Engineer: The target is fibroblast growth factor from Cucujiformia: MNNPFGNKYKLYSETGYNLTIRNDGTILGTKDDFDPDVNLQILQGDEVGHVRIQGVSTNLFVCFNKNGKLYGEADKNKFGTIFEESFAGSYTSYRSVAYPDWYLGIKKSGLTKRGPKTLWGTRSTKFLPRRWQLE

The starting minibinder is: MRKGMSLEEIEKELSKEFGIPIDKIDHILRYYYKYGGSPKKREQLKEAFPDVFDEIKEVVEEIKEAEQ

In silico complex, binder last:
Amino acid sequence: MNNPFGNKYKLYSETGYNLTIRNDGTILGTKDDFDPDVNLQILQGDEVGHVRIQGVSTNLFVCFNKNGKLYGEADKNKFGTIFEESFAGSYTSYRSVAYPDWYLGIKKSGLTKRGPKTLWGTRSTKFLPRRWQLE
Amino acid sequence: MRKGMSLEEIEKELSKEFGIPIDKIDHILRYYYKYGGSPKKREQLKEAFPDVFDEIKEVVEEIKEAEQ
């Protein structure tokens, strides 16, 4: 299968950070494009528009827990790992399927935004997928 | 118009033609490539980028034809 776009991306927030998944399960924004923990793969879910977001270096999945905290989850089958990918102006947003009012977000501080505090259309919830592997 | 051009060359040409940054052109093409078969997602893209939409559709169709 020859998909010229592939599935290897950095997710660059409108707030100026690459989404980063550390080996200890911490998710945050960083500005260093050469940090291996910003290299993600975006995997198709079972339905059109549903994706899982996995850190390539850590194998951990972006996941919401029930308290609204984003963390790196090893079990891809947790429902908190599934997001709906939607166009948001010239960016993309990632809405939690498990918690439908919550969005993936990185604040201007570089810290993740708690799900209940996220709002559609705000800068913290808008990401530009940028390919990180040229092949 | 796109014979022998790489995706990167096509994106540079589209970026210049429409005044849209290359990273955003890549995102728009990727979105259509993944979701162009969904009427709802296709319409979202057309509403956001009406001037470039027809060209994006043509490029993606050419890419998919080349894969066969």
């Amino acid at each position: 299968m020859n998909n010229p776009f592939g599935n290897k991306y950095k997710l660059y927030s409108e707030t100026g950070y690459n989404l980063t998944i550390r080996n200890d399960g911490t998710i945050l924004g960083t500005k260093d494009d050469f940090d291996p923990d910003v290299n993600l793969q975006i995997l198709q879910g079972d339905e059109v528009g549903h994706v899982r977001i996995q850190g390539v270096s850590t194998n951990l999945f972006v996941c919401f827990n029930k308290n609204g905290k984003l963390y790196g989850e090893a079990d891809k089958n947790k429902f908190g790992t599934i997001f709906e990918e939607s166009f948001a102006g010239s960016y993309t947003s990632y809405r939690s399927v498990a918690y439908p009012d919550w969005y993936l977000g990185i604040k201007k501080s570089g810290l993740t935004k708690r799900g209940p505090k996220t709002l559609w259309g705000t800068r913290s919830t808008k990401f530009l997928p940028r390919r990180w592997q040229l092949e | 118009m796109r014979k022998g051009m790489s995706l990167e060359e096509i994106e540079k040409e589209l970026s210049k033609e429409f005044g849209i940054p290359i990273d955003k052109i890549d995102h728009i093409l990727r979105y259509y490539y993944k979701y162009g078969g969904s009427p709802k997602k296709r319409e979202q893209l057309k509403e956001a980028f009406p001037d470039v939409f027809d060209e994006i559709k043509e490029v993606v169709e050419e890419i998919k034809e080349a894969e066969q």

Analyst: All structures and binding outcomes here are computer predictions, not measurements.

Engineer: In the first round, binder K34 forms a salt bridge with target E85, and binder K41 hydrogen-bonds to that residue's backbone. Is K34→L/K41→Y a help, a hindrance, or neither?

Analyst: A large predicted help, and it becomes the baseline. L34 rests against target Q44. Y41 covers target V48, G49 and E84, hydrogen-bonding to E84 and the V48 backbone. Its ring and hydroxyl plausibly suit this partly polar patch, though neither mutation is isolated.

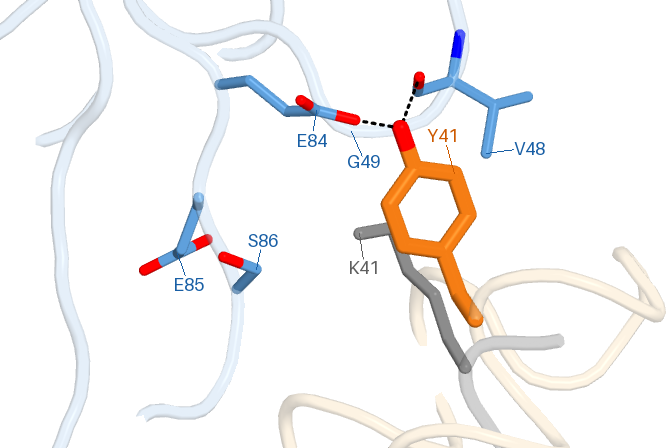
K41→Y near target V48, G49 and E84, with the old side chain gray, the new one orange and target residues blue. These views use one predicted model apiece and draw its polar contacts as dashes; the discussion ignores those that don't recur across predictions.

Engineer: Binder D23 pairs with target R130, and binder Y33 lies on target N3, P4 and F5. Does binding drop with D23→Y/Y33→M?

Analyst: Yes, predicted binding drops. Y23 shifts to target L128, and M33 loses target N3. The missing salt bridge and reduced coverage may both matter.

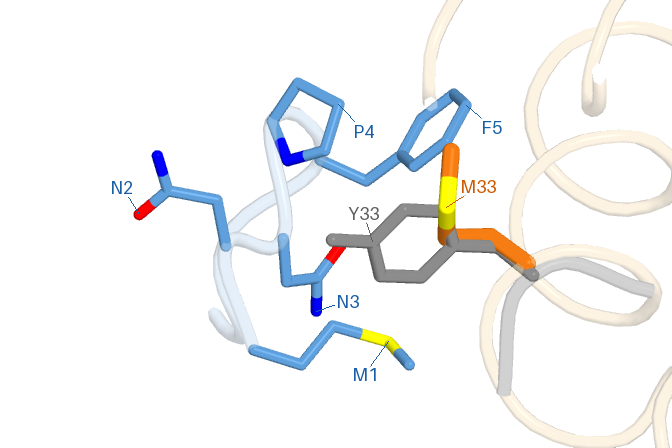
Y33→M beside target N3, P4 and F5.

Engineer: Binder Y33 covers that same stretch, and binder F49 touches target F87 and S90. Tell me what Y33→L/F49→N does to affinity.

Analyst: Leaves it about unchanged in the prediction, so the baseline stays. L33 keeps target N3 and F5, while N49 only grazes target F87. Neither original ring seems essential.

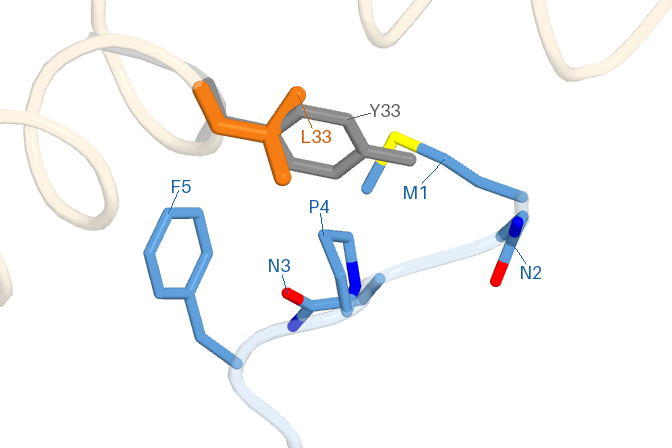
Y33→L beside target N3, P4 and F5.

Engineer: Binder Y41 covers the target's V48 patch, and binder L45 meets target F87. Would Y41→L/L45→I tighten or loosen the grip?

Analyst: Loosen it, as modelled. I45 still reaches F87, but L41 finds no stable contact, and binder K40 loses its salt bridge to target E84. That points toward the missing tyrosine.

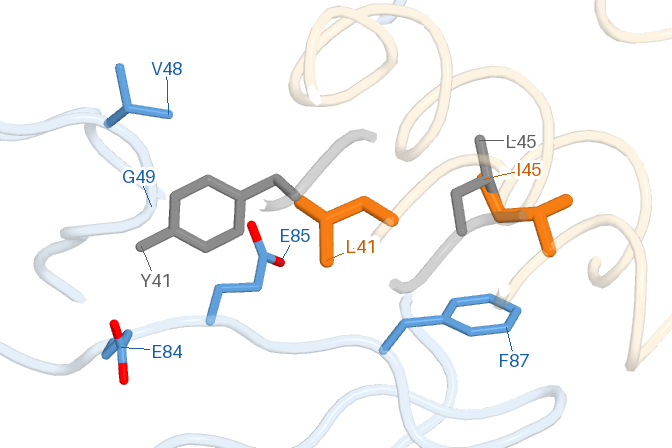
Y41→L/L45→I with target V48, E84 and F87.

Engineer: Binder K24 hydrogen-bonds to target S90 and touches L128; binder E67 skims the target's N-terminus. What consequence does K24→Q/E67→Q have?

Analyst: Predicted binding becomes stronger, and both mutations join the baseline. Q24 bonds to the target's S90 backbone, and Q67 meets target M1. Neutral amides may suit these edges better than charges.

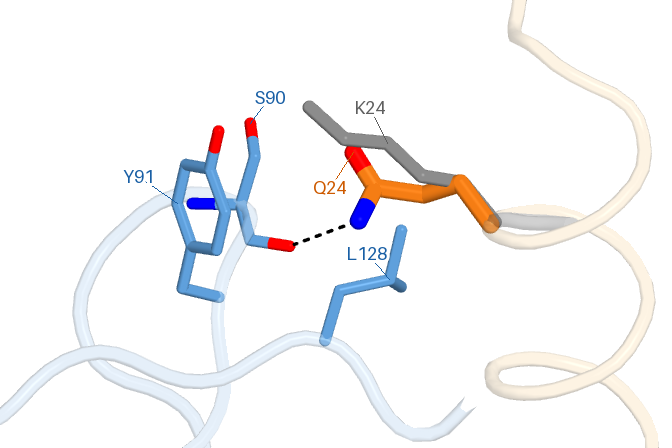
K24→Q near target S90, Y91 and L128.

Engineer: Binder R30 lies across target F5 and Y9 and pairs with E85; binder Q67 touches target M1. With R30→I/Q67→T, is binding tightened or loosened?

Analyst: Greatly loosened, by the prediction. I30 retains both aromatic contacts but cannot form the salt bridge, a likely cost. T67 only brushes target N2.

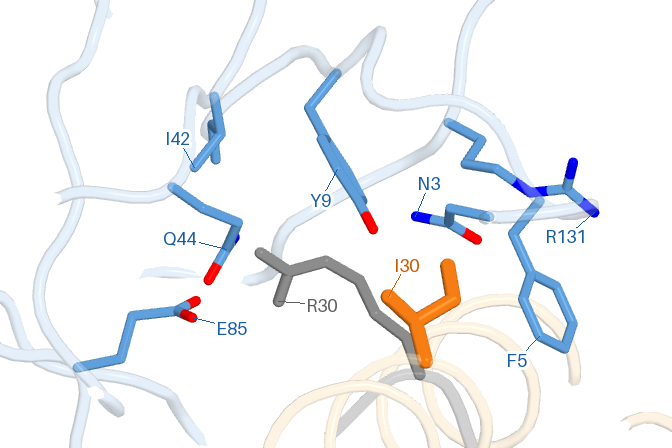
R30→I among target F5, Y9, E85 and R131.

Engineer: Binder L7 and Y33 both touch target P4 and F5. What is your verdict on L7→W/Y33→I?

Analyst: A predicted hindrance. Both replacements keep those contacts, but I33 trades target N3 for M1, and binder R30 leaves target F5. The altered shapes may disturb neighbouring packing.

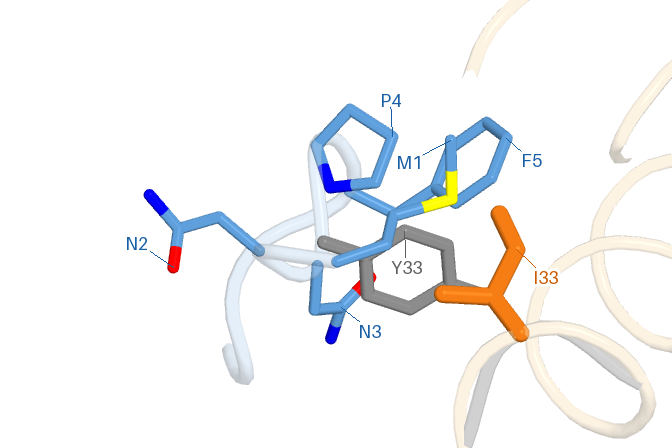
Y33→I alongside target M1, N3, P4 and F5.

Engineer: Binder D23 pairs with target R130, and binder L34 rests on target Q44. Does binding drop with D23→N/L34→K?

Analyst: Yes, computed binding drops steeply. N23 loses the salt bridge. K34 hydrogen-bonds to target Q44 while binder Y35 loses its hold there, so the new bond may merely displace another.

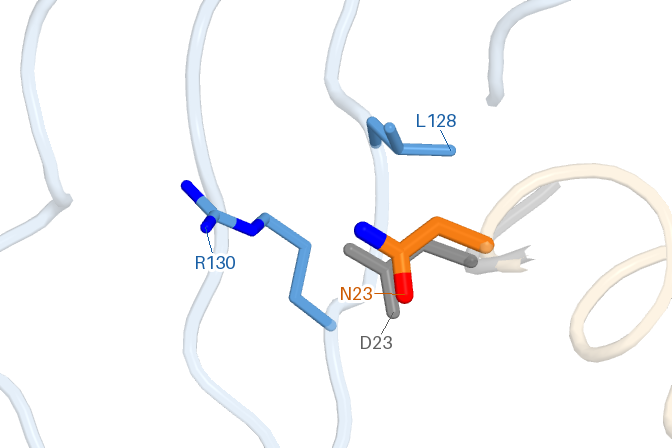
D23→N beside target L128 and R130.

Engineer: Binder H27 touches target F87 and P129 and hydrogen-bonds to T92; binder Y35 bonds to target Q44 and E85. What does H27→W/Y35→T do to affinity?

Analyst: Lowers predicted affinity sharply. W27 spreads further but loses the T92 bond. T35 reaches only target V48, probably being too short for tyrosine's polar partners.

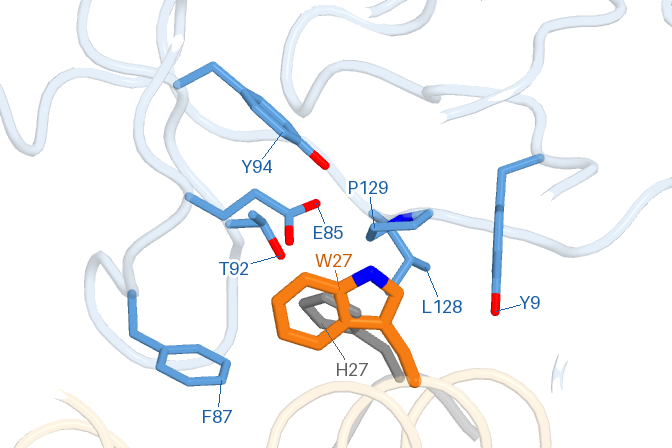
H27→W among target Y9, F87, T92 and P129.

Engineer: Binder Y33 covers target N3 through F5, and binder Y41 bonds to target V48 and E84. Would Y33→R/Y41→W tighten or loosen the grip?

Analyst: Loosen it considerably, as modelled. R33 bonds to the target's N2 backbone but leaves N3 and P4. W41 keeps its packing, swapping tyrosine's bonds for one to the target's E85 backbone. Apparently these exchanges do not compensate.

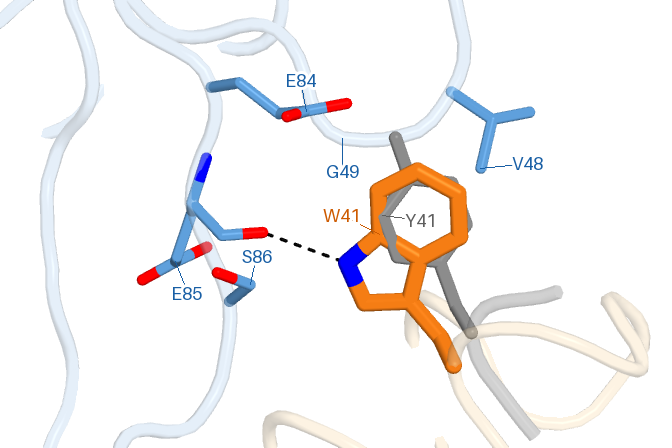
Y41→W near target V48, E84 and E85.

Engineer: Binder H27 bonds to target T92, and binder L34 touches target Q44. What follows from H27→D/L34→F?

Analyst: Predicted binding becomes weaker. D27 keeps the bond but no longer packs against T92, while F34 adds target N3. With so much retained, the contacts offer no clear explanation.

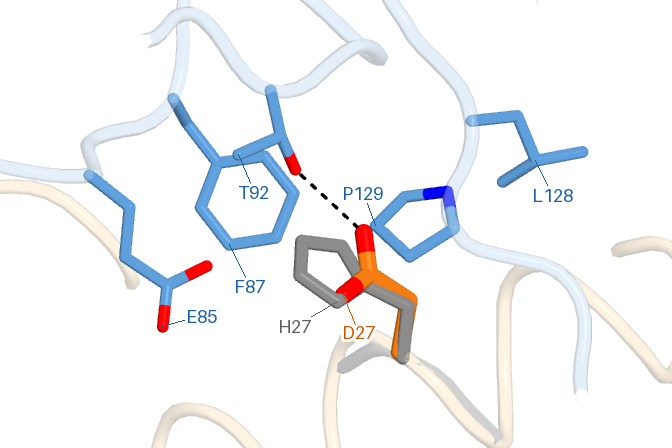
H27→D beside target F87, T92 and P129.

Engineer: Binder I28 grazes target F87, and binder R30 pairs with target E85. Is binding tightened or loosened with I28→E/R30→F?

Analyst: Much loosened, in the prediction, and no reliable binding arrangement emerges. Removing arginine and adding an acid may be unfavorable near E85, but that is conjecture.

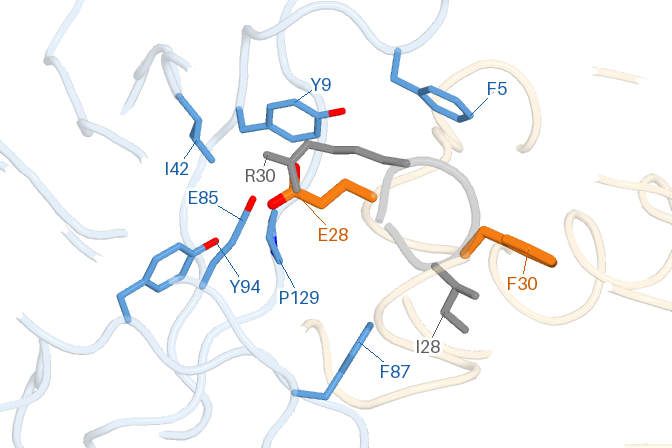
I28→E/R30→F laid onto the earlier design's pose, near target F5, Y9, E85 and F87.

Engineer: Alongside that R30 salt bridge, binder Y31 touches target S86 and F87, and binder F49 meets target F87 and S90. Does R30→V/Y31→W/F49→I help or hinder?

Analyst: It is a large predicted hindrance. V30 keeps only target F5, W31 retains tyrosine's partners, and I49 just skims target S90. The lost salt bridge is again a suspect.

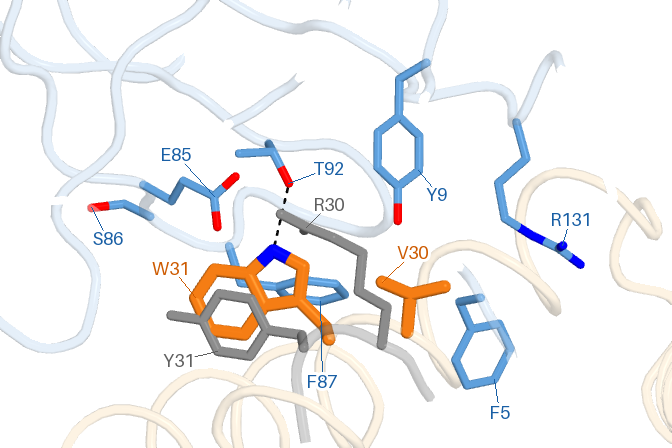
R30→V/Y31→W with target F5, E85, S86 and F87.

Engineer: Binder H27 bonds to target T92, and binder Q67 meets target M1. Judge H27→Y/Q67→N: does binding drop?

Analyst: Yes, expected binding drops. Y27 bonds to target E85 instead, and N67 has no lasting contact. Histidine may fit the T92 site better than larger rings.

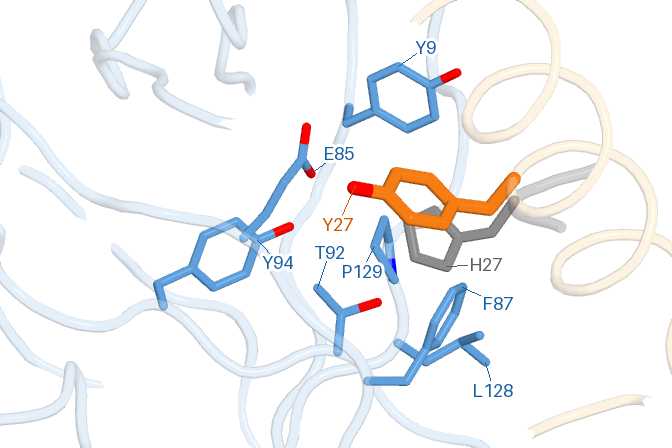
H27→Y among target Y9, E85, T92 and P129.

Engineer: Binder R30, Y31 and Y33 contact target E85, F87 and F5, respectively. Tell me what R30→E/Y31→H/Y33→K does to affinity.

Analyst: Lowers predicted affinity greatly, leaving the binder's placement uncertain. E30 could repel target E85, and replacing both tyrosines may compound that.

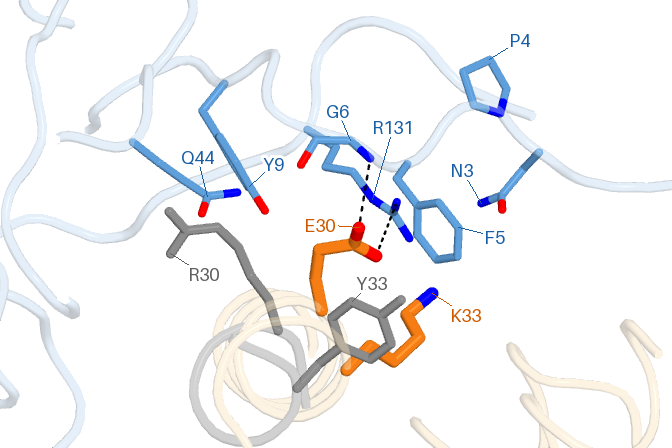
R30→E/Y33→K near target N3, P4, F5 and Y9.

Engineer: Binder Y35 hydrogen-bonds to target Q44 and E85, while L45 and A48, on the binder's third helix, rest against target F87. Would Y35→F/L45→F/A48→W tighten or loosen the grip?

Analyst: Loosen it greatly, as modelled. F35 still lies against target V48, G49 and E85, but without a hydroxyl it makes neither hydrogen bond. F45 and W48 both keep target F87, and W48 adds S86. The missing bonds, crowding from the larger rings, or both could be responsible.

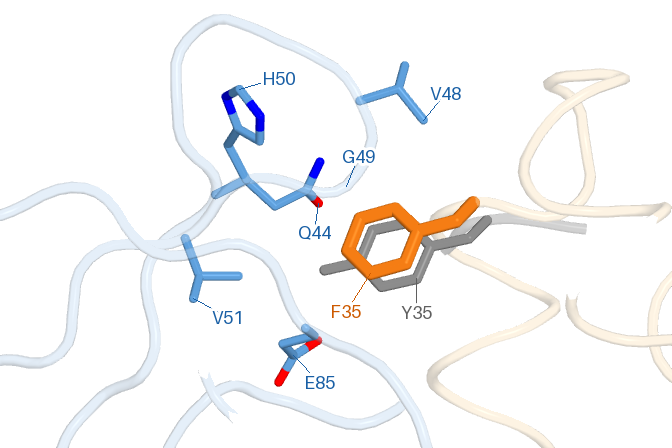
Y35→F among target Q44, V48, G49 and E85.

Engineer: Binder Q24 bonds to the target's S90 backbone, binder Y31 touches target S86 and F87, and binder Y33 covers target N3 through F5. What consequence does Q24→R/Y31→R/Y33→I have?

Analyst: Computed binding becomes far weaker. The new contacts cannot be assigned reliably, though arginine may poorly replace a ring against target F87.

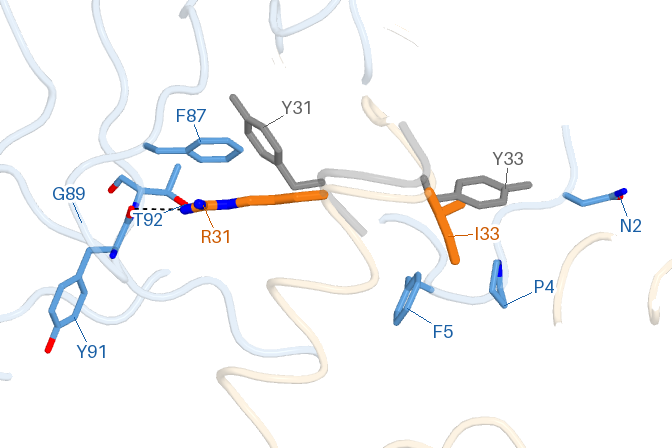
Y33→I/Y31→R with target P4, F5 and F87.

Engineer: Binder Q24 and Y31 start from those same contacts, with target S90 and with S86 and F87. With Q24→L/Y31→Q, is binding tightened or loosened?

Analyst: Greatly loosened, by the prediction. L24 has no polar side chain to bond with and only brushes target S90 and L128. Q31 keeps target F87 but leaves S86. Further off, binder H27 leaves target F87, and binder Y41 loses its bond to the target's V48 backbone, so the mutations may unsettle how the helices sit.

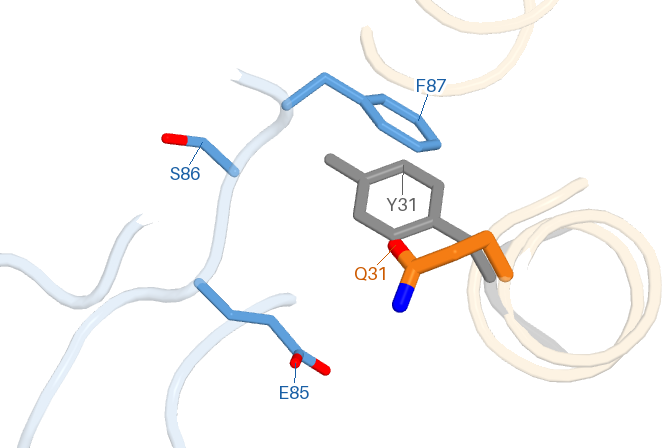
Y31→Q beside target E85, S86 and F87.

Engineer: Binder E11, on the first helix, forms a salt bridge with target R131. On the second, binder I28 grazes target F87, and binder Y31 touches target S86 and F87. Is E11→I/I28→A/Y31→F a help, a hindrance, or neither?

Analyst: A predicted help, and all three join the baseline. F31 lies along target E85, S86 and F87, while A28 still only grazes F87. I11 hardly reaches target R131, but binder E8 takes over the salt bridge, and the binder's own Q44 now meets target S86. Phenylalanine may sit more snugly on this strand than tyrosine, though the round cannot credit any one mutation.

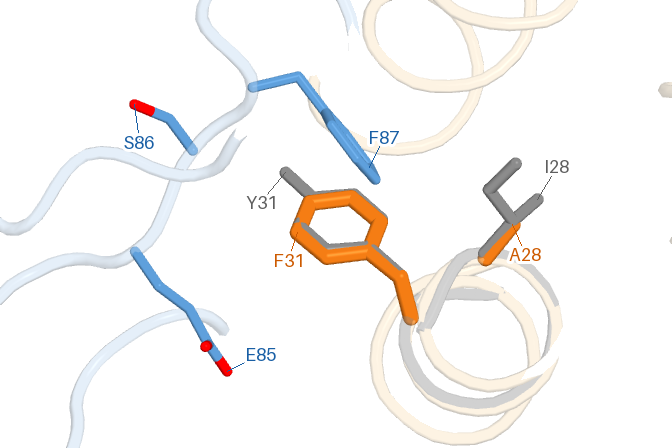
Y31→F/I28→A beside target E85, S86 and F87.

Engineer: Which design is best overall?

Analyst: That last baseline, which carries E11→I/K24→Q/I28→A/Y31→F/K34→L/K41→Y/E67→Q. It is predicted to bind far better than the start, with a confidently modelled interface. Its sequence is: MRKGMSLEEIIKELSKEFGIPIDQIDHALRFYYLYGGSPKYREQLKEAFPDVFDEIKEVVEEIKEAQQ

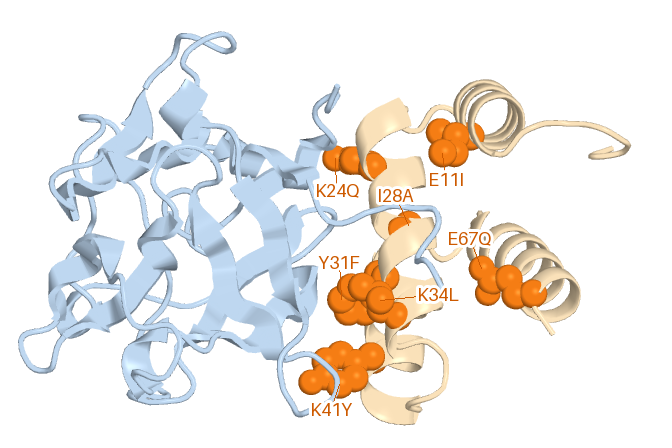
The final complex, with the target pale blue, the binder pale orange and the side chains that differ from the start as orange spheres.

Engineer: What does this target want from a binder?

Analyst: The predictions favor an interface carried by the binder's second and third helices, although mutations always come in groups here, so each position's role is an inference. On the second helix, they favor arginine at 30 to pair with target E85, aspartate at 23 to pair with target R130, and histidine at 27 to bond to target T92 while touching F87. Tyrosines at binder 35 and 41 cover target V48 and G49 and supply hydrogen bonds, the first to target Q44 and E85, the second to E84 and the V48 backbone.

Around these polar anchors, the predictions favor nonpolar side chains of fitting size: binder F31, L45 and A48 against target F87, and binder L34 against target Q44. Binder position 33 appears to accept tyrosine or leucine against target F5, and glutamine seems to suit the edge positions 24 and 67.

They disfavor removing the charges at binder 23 and 30, replacing tyrosine at 35 or 41, and putting polar or charged residues in place of the nonpolar ring at 31. Extra bulk is no shortcut either: every variant that introduces tryptophan has weaker predicted binding, even where the ring touches more of the target.